# Substitutions in a minibinder against a bacterial DinB-like domain protein

The target was a bacterial DinB-like domain protein, possibly represented here by a single domain. Its site was largely helical, with a nonpolar patch bordered by polar and charged side chains.

Target sequence: MLSDFLDEYRRYRLLGEKAIAQLPDDALNRIPAADANSVAMLMRHVGGNLASRFTNFLAEDGEKPWRERDTEFETRDYTRAEVDEWWARGWSVLEREVGALADADLARTVHIRGQPLTVHQALCRSLAHVAMHVGQIVLLAREATGDRWQTLSIPKGKSAEYNRSPTLEKRPH

Starting 69-residue minibinder: WDEDFRDFLDMLRLARERSGNGRNSAFVDSLLDSFLASLWFQAWLRREYGSEADREAYVRRVRRYVGSY

Modelled complex:
């Protein structure tokens, strides 16, 4: 169902934003290894990808002529405001365009770089893409924050006496 | 492999290698497990590999690359 997709997208957005809020400013552009991406680059990439895939979702190809995909992975120093804007814009496009769909639209055909897929398939593809990059953002933010890292889990029903799994990020579900 | 997926696996592998054990290893395993259970990956896996044995072998290869048990 379409509402399940929106719930999952919103959950990953929240996880990413909670991690980003803990990220020290001097770590924003830190390159973790050769050929790897900084949190800033990942934020721009996620935002740009969502904007490209979902702007005029049912009417236009998911790869827009104005998208500068290759520049999303070039090393440069971003301000936090720049990448926050890229990130927020992409999510705003997704909320508007997917929020306007009905369940009947899931079987309709869209295209990415001319290749056909159903709306359902496009939503699954972009959700997996978001999940991968949010996972990278969380990992990098944990490493940069070190001992000050606060878990992203919201529920607090777990006993504190055996809360010794510092790597467990509880999902709401 | 999609370039995004390769980048993801490489980052997980590096994170495990840099931390030694414990702190990052369980988190890396959790991220990988979550992705491998995703609708997109499972659908892709079924399209790419017709037999269950081949799909299981591919998943084992991915886990070995990341260093997951």
């Amino acid at each position: 169902m379409l509402s399940d997709f929106l719930d999952e997208y919103r959950r990953y957005r929240l996880l990413g934003e909670k991690a980003i809020a803990q990220l020290p400013d001097d770590a924003l552009n830190r390159i973790p290894a050769a050929d790897a991406n900084s949190v800033a680059m990942l934020m721009r990439h996620v935002g740009g990808n969502l904007a490209s895939r979902f702007t005029n979702f049912l009417a236009e190809d998911g790869e827009k002529p104005w998208r500068e995909r290759d520049t999303e992975f070039e090393t440069r120093d971003y301000t936090r405001a720049e990448v926050d804007e890229w990130w927020a814009r992409g999510w705003s496009v997704l909320e508007r365009e997917v929020g306007a769909l009905a369940d009947a639209d899931l079987a309709r055909t869209v295209h990415i770089r001319g290749q056909p897929l159903t709306v359902h398939q496009a939503l699954c593809r972009s959700l997996a893409h978001v999940a991968m990059h949010v996972g990278q953002i969380v990992l990098l933010a944990r490493e940069a924050t070190g001992d000050r890292w606060q878990t992203l889990s919201i529920p607090k029903g777990k006993s504190a006496e055996y809360n010794r799994s510092p790597t467990l990020e509880k999902r709401p579900h | 492999w999609d370039e995004d997926f390769r980048d993801f696996l490489d980052m997980l592998r590096l994170a495990r290698e840099r931390s030694g054990n414990g702190r990052n290893s369980a988190f890396v395993d959790s991220l990988l497990d979550s992705f491998l259970a995703s609708l997109w990956f499972q659908a892709w896996l079924r399209r790419e590999y017709g037999s269950e044995a081949d799909r299981e072998a591919y998943v084992r290869r991915v886990r070995r690359y990341v260093g997951s048990y």

All structures and changes in binding were computed, not determined experimentally. A script made each candidate from the parent sequence, meaning the best design at that point. Residues belong to the binder unless marked as the target's.

## Candidate 1: D4G, L31P, F35A, S38P

D4 had hydrogen-bonded to target H129, L31 and F35 had rested on target G135, A128 and M132, and S38 had grazed target A128. The set was predicted to be strongly deleterious. No reliable pose emerged, plausibly because contacting side chains were removed and proline disrupted helix 2.

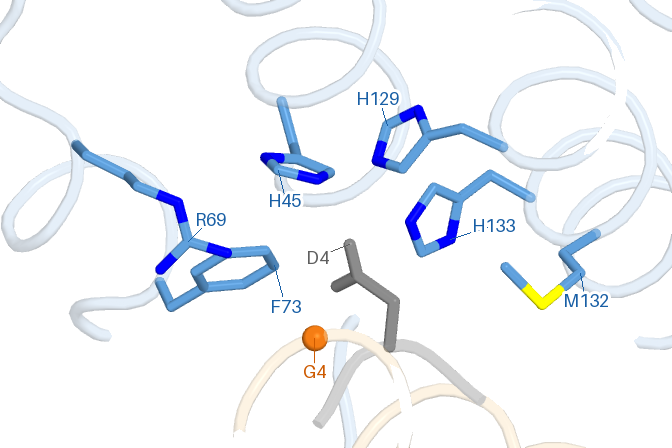
D4G overlaid on the parent pose (old side chain gray, new orange), with target H45, R69, H129 and H133 in blue. In every panel, a dashed line is a polar contact in that particular model; only those that persist from model to model count as bonds in the text.

## Candidate 2: R18M, S38L

In helix 1, R18 had hydrogen-bonded to the backbone of target P32, while loop residue S38 skimmed target A128. Predicted to be highly deleterious, the pair left the binder's placement uncertain. Methionine cannot supply arginine's hydrogen bond, which may have contributed.

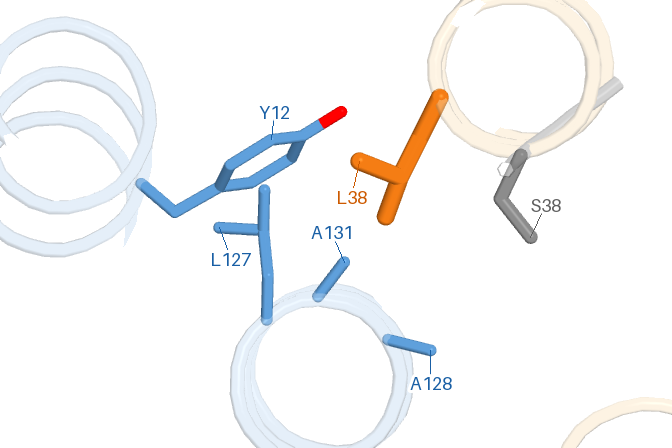
S38L with target Y12, L127, A128 and A131.

## Candidate 3: D7Y, F35M

D7 had hydrogen-bonded to target N37 and Q136, and F35 had covered target A128 and M132. These substitutions were predicted to be deleterious, though less severely. The complex was not confidently modelled; losing either the compact carboxylate or the flat ring could have been responsible.

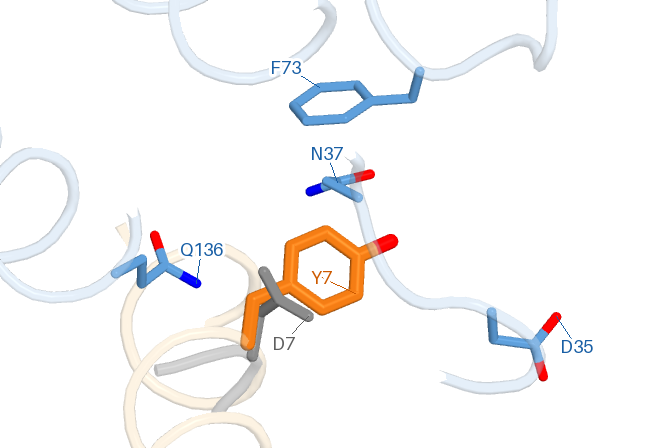
D7Y with target D35, N37, F73 and Q136.

## Candidate 4: F5L, F8L, R23Y, L39Y

F5 and F8 had contacted target M132, R23 had hydrogen-bonded to target R142 and G146, and L39 had met target C124. A large deleterious effect was predicted. Without a dependable pose, no individual cause could be identified.

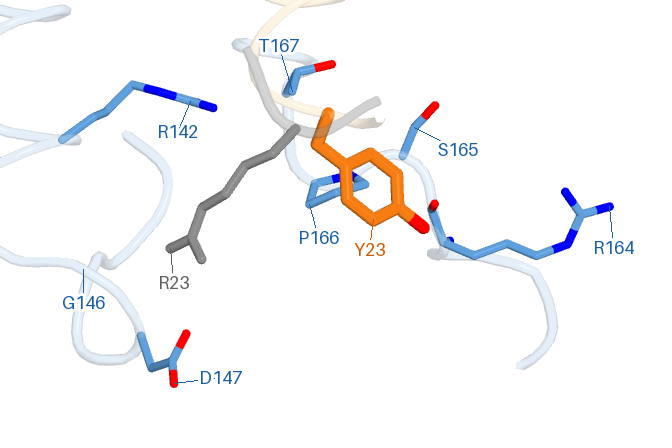
R23Y overlaid on the parent pose, with target R142, G146 and D147.

## Candidate 5: M11A, W44Q

M11 in helix 1 had lain against target Q136 and L140, whereas W44 in helix 3 had no persistent contact. The pair was predicted to be beneficial and entered the parent sequence. A11 touched only target Q136, and D7 lost its hydrogen bond to that residue. These losses did not explain the gain, although a smaller side chain may have seated helix 1 more comfortably.

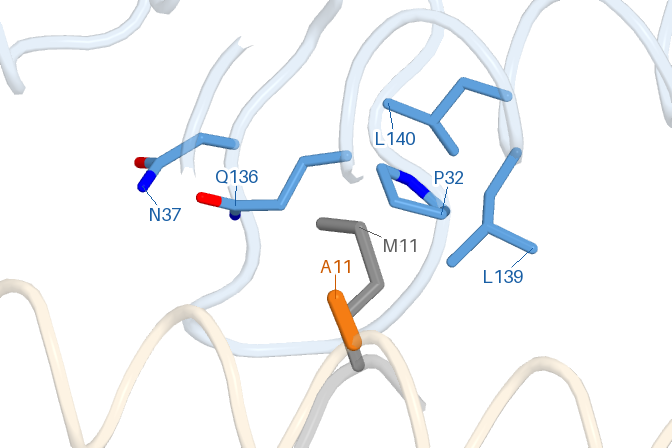
M11A with target Q136, L139 and L140.

## Candidate 6: W1M, W40S

The terminal W1 had brushed target R125 and M132, and W40 in helix 3 had covered target C124, R125 and A128. Replacing both was predicted to be strongly deleterious. No trustworthy pose remained, perhaps through lost aromatic surface, but neither substitution was tested alone.

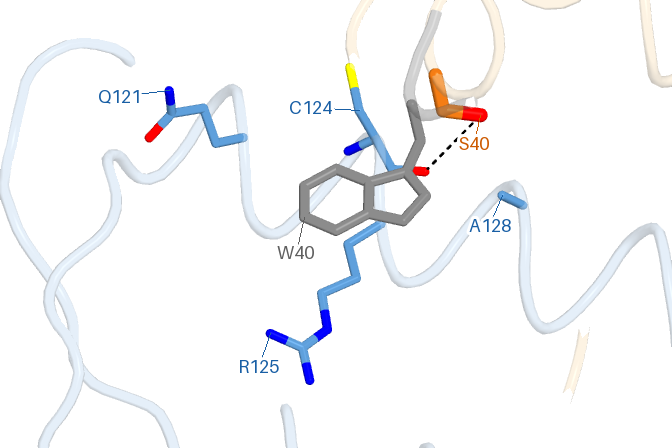
W40S with target Q121, C124, R125 and A128.

## Candidate 7: F27Y, V28F

In helix 2, F27 had nestled among target V138, L139, R142 and L168, while V28 just reached target L139. The substitutions were predicted to be markedly deleterious. The pose became uncertain, possibly because the added hydroxyl or extra ring crowded this largely nonpolar patch.

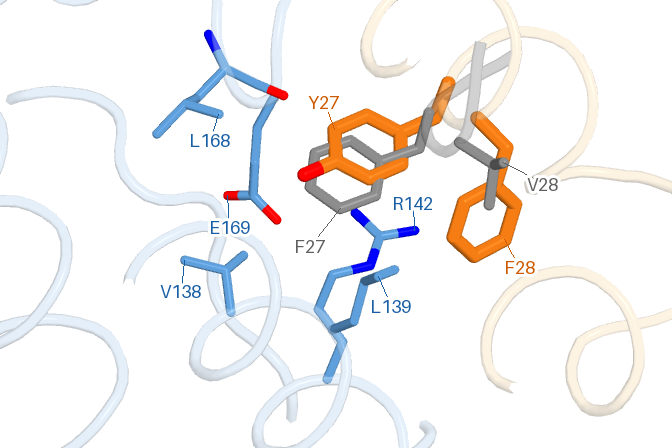
F27Y and V28F overlaid on the parent pose, with target V138, L139, R142 and L168.

## Candidate 8: L31I, S68A

L31 had sat against target G135 and L139; S68 had no lasting contact. Although conservative, the pair was predicted to be highly deleterious and yielded no reliable pose. Isoleucine branches nearer the backbone and may have fitted poorly over the target's glycine.

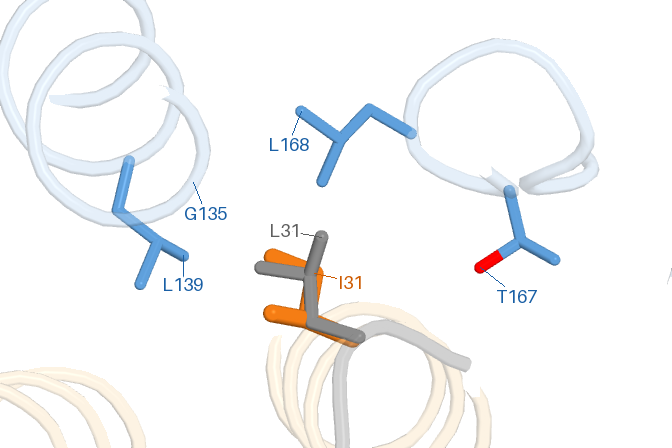
L31I with target G135, L139, T167 and L168.

## Candidate 9: D4Y, L14R

D4 had hydrogen-bonded to target H45, H129 and H133 and formed a salt bridge with target R69. L14 had touched target P32 and A33. The predicted effect was severely deleterious, with no convincing placement. Tyrosine probably could not replace a small anion among the histidines.

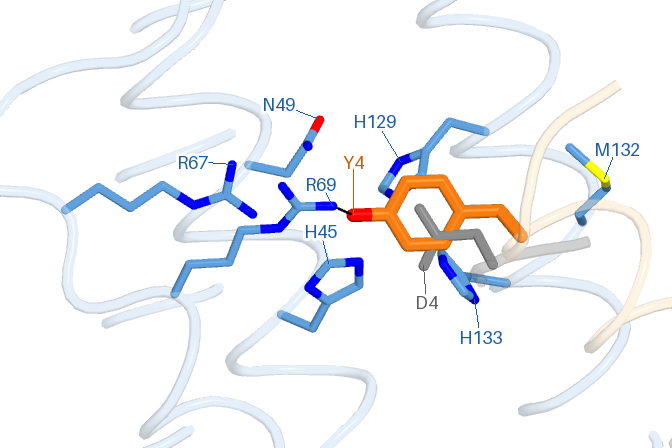
D4Y with target H45, R69, H129 and H133.

## Candidate 10: A11M, F35M

A11 had contacted target Q136, and F35 target M132. Introducing methionine at both positions was predicted to be strongly deleterious. M11 regained target L140 and M35 added target A128 and A131, but D7 lost its hydrogen bond to target N37. The broader packing may have come at the expense of polar geometry.

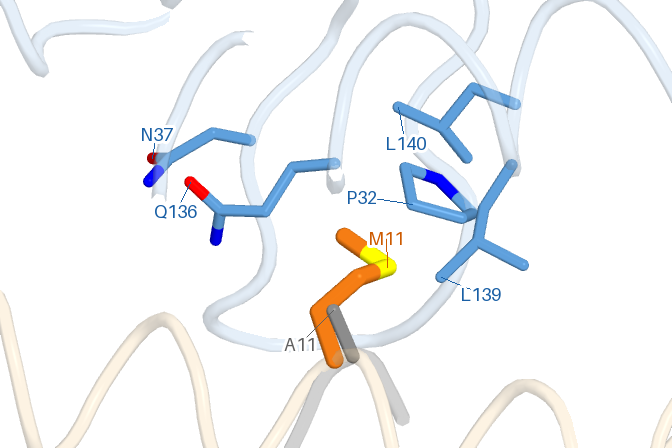
A11M with target N37, Q136 and L140.

## Candidate 11: L31I, L39P

L31 had rested on target G135 and L139, and L39 on target C124. This pair was predicted to be highly deleterious. I31 kept only target L139, P39 scarcely reached target C124, and F27 lost target L168. Altered branching may have loosened helix 2, while proline may have distorted helix 3.

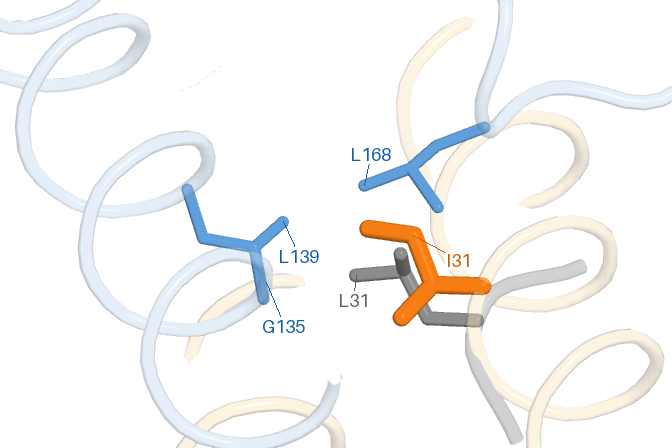
L31I with target G135, L139 and L168.

## Candidate 12: A26I, F35N

Within helix 2, A26 had no stable contact and F35 had leaned on target M132. A large deleterious effect was predicted, and the pose was unresolved. Polar asparagine was probably a poor partner for that methionine.

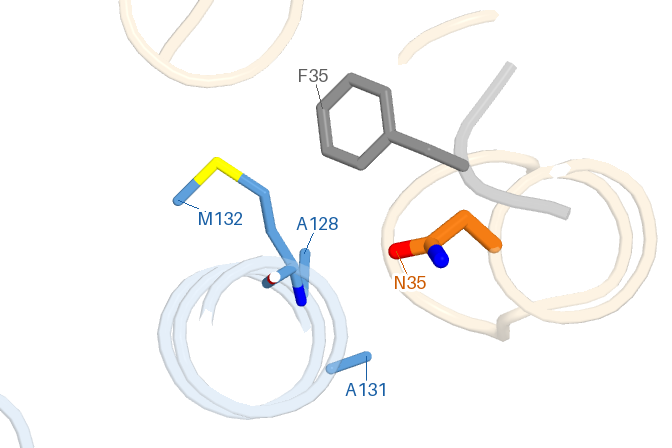
F35N with target A128, A131 and M132.

## Candidate 13: F8H, N24V, F27M, L39Q

F8 had touched target M132, N24 had hydrogen-bonded to target R142, F27 had occupied the patch around target V138, and L39 had met target C124. Together, the substitutions were predicted to be severely deleterious. No credible pose remained, perhaps because nonpolar packing and hydrogen bonding were disturbed simultaneously.

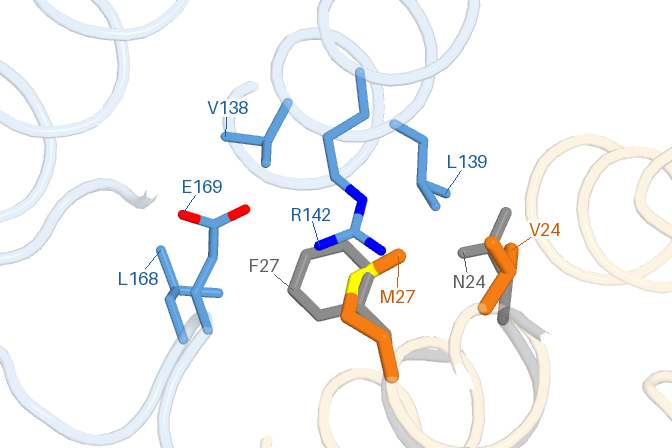
F27M and N24V overlaid on the parent pose, with target V138, L139 and R142.

## Candidate 14: D4F, S30D

D4 had engaged the target's histidine cluster and R69, while S30 had grazed target T167 and L168. The pair was predicted to be strongly deleterious and could not be placed reliably. Like glycine and tyrosine, phenylalanine removed the carboxylate at position 4, suggesting a shared cause.

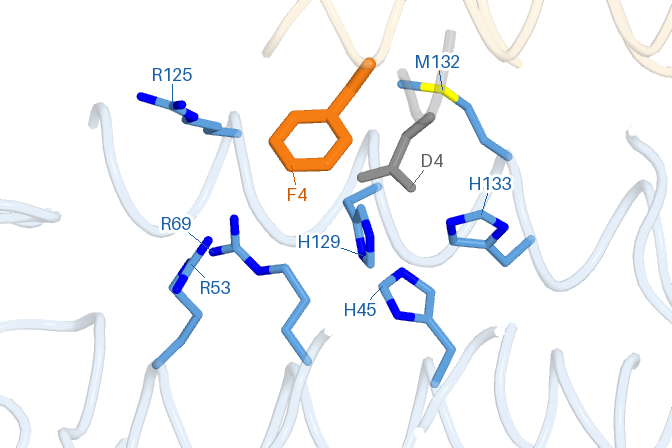
D4F with target H45, R69, H129 and H133.

## Candidate 15: W40S, A43E

In helix 3, W40 had covered target C124, R125 and A128, and A43 had no persistent contact. The combination was predicted to be beneficial and was carried forward.

S40 contacted target C124, L127 and A128, and E43 reached target H120 and C124. F8 gained target Q136 and F35 target A131, while L31 lost target L139 and L39 lost target C124. A smaller residue at 40 and a longer one at 43 may have reseated the helix. Given candidate 6, the outcome with W40S appeared to depend on the accompanying substitution.

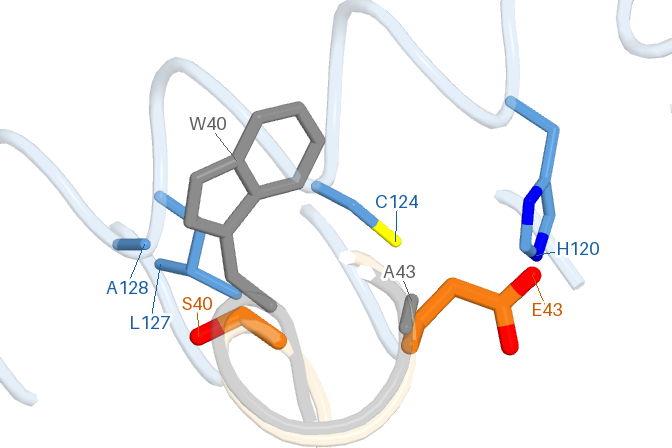
W40S and A43E, with the old binder overlaid on the new pose beside target H120, C124, L127 and A128.

## Candidate 16: F5L, L14R, Y58F, Y65R

F5 had contacted target M132, and L14 target P32 and A33; neither helix 4 tyrosine had a steady contact. Predicted to be beneficial, all four substitutions joined the parent sequence. L5 retained target M132 and R14 target A33. Elsewhere, W1 settled on target A128 and M132, and R47 hydrogen-bonded to the backbone of target P116. Leucine may have made room for W1, although no substitution was isolated.

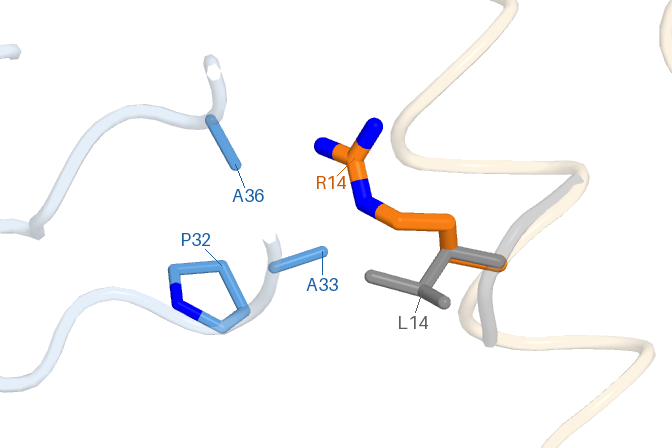
L14R with target P32, A33 and A36.

## Candidate 17: W1M, R23D

W1 had lain on target A128 and M132, while R23 only brushed target R142. The pair was predicted to be highly deleterious. The binder shifted, M1 made no lasting contact, and D23 remained marginal. D7 lost a hydrogen bond to target Q136 that the parent had regained, and R47 left target L117. Removing the indole plausibly released an anchor.

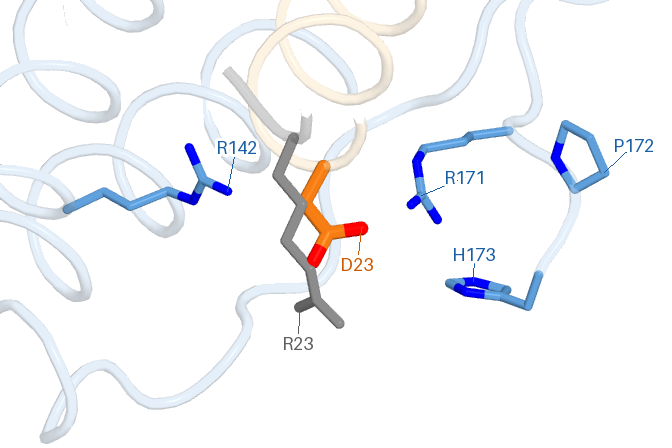
R23D with target R142, R171, P172 and H173.

## Candidate 18: F27Y, S38N, S40L, R47K

F27 had contacted target V138, L139 and R142, and S40 target C124, L127 and A128. R47 had engaged target P116, L117 and Q121, whereas S38 had no stable partner. The set was predicted to be strongly deleterious and gave no dependable pose. Tyrosine's hydroxyl or the loss of arginine's guanidinium group may have contributed.

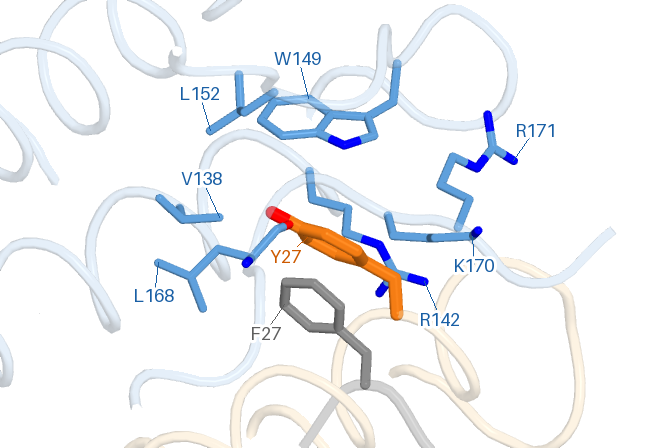
F27Y overlaid on the parent pose, with target V138, R142 and L168.

## Final design and preferences of the target

Candidate 16 was the best design, with far better predicted binding than the start. It carried F5L, M11A, L14R, W40S, A43E, W44Q, Y58F and Y65R.

Final sequence: WDEDLRDFLDALRRARERSGNGRNSAFVDSLLDSFLASLSFQEQLRREYGSEADREAFVRRVRRRVGSY

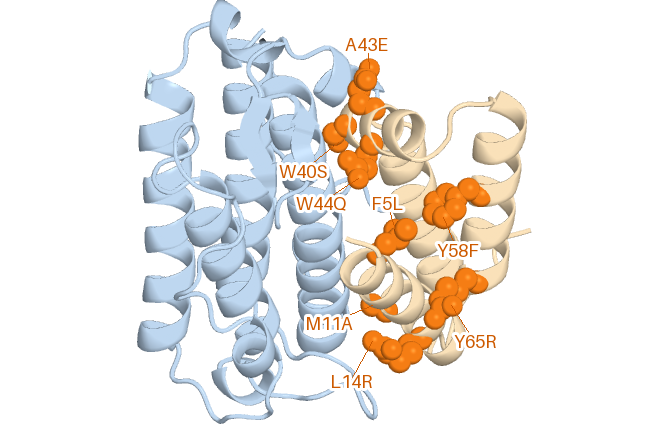
The final complex, with the target pale blue, the binder pale orange and substituted side chains as orange spheres.

The predictions favored aspartate at position 4, facing target H45, R69, H129 and H133, and at position 7, facing target N37 and Q136. They also favored nonpolar coverage: W1, L5, F8 and F35 around target M132, L31 over target G135, and F27 against target V138 and L139. Small residues at 11 and 40 accompanied predicted gains, and the longer E43 and R47 extended the interface to target H120 and P116. R18 formed a salt bridge with target E143, and N24 hydrogen-bonded to target R142.

The predictions disfavored candidates that replaced either aspartate, changed W1, F27 or F35, put isoleucine at 31, or introduced proline into contacting helices. Because substitutions were always combined, these position-specific preferences remained inferences.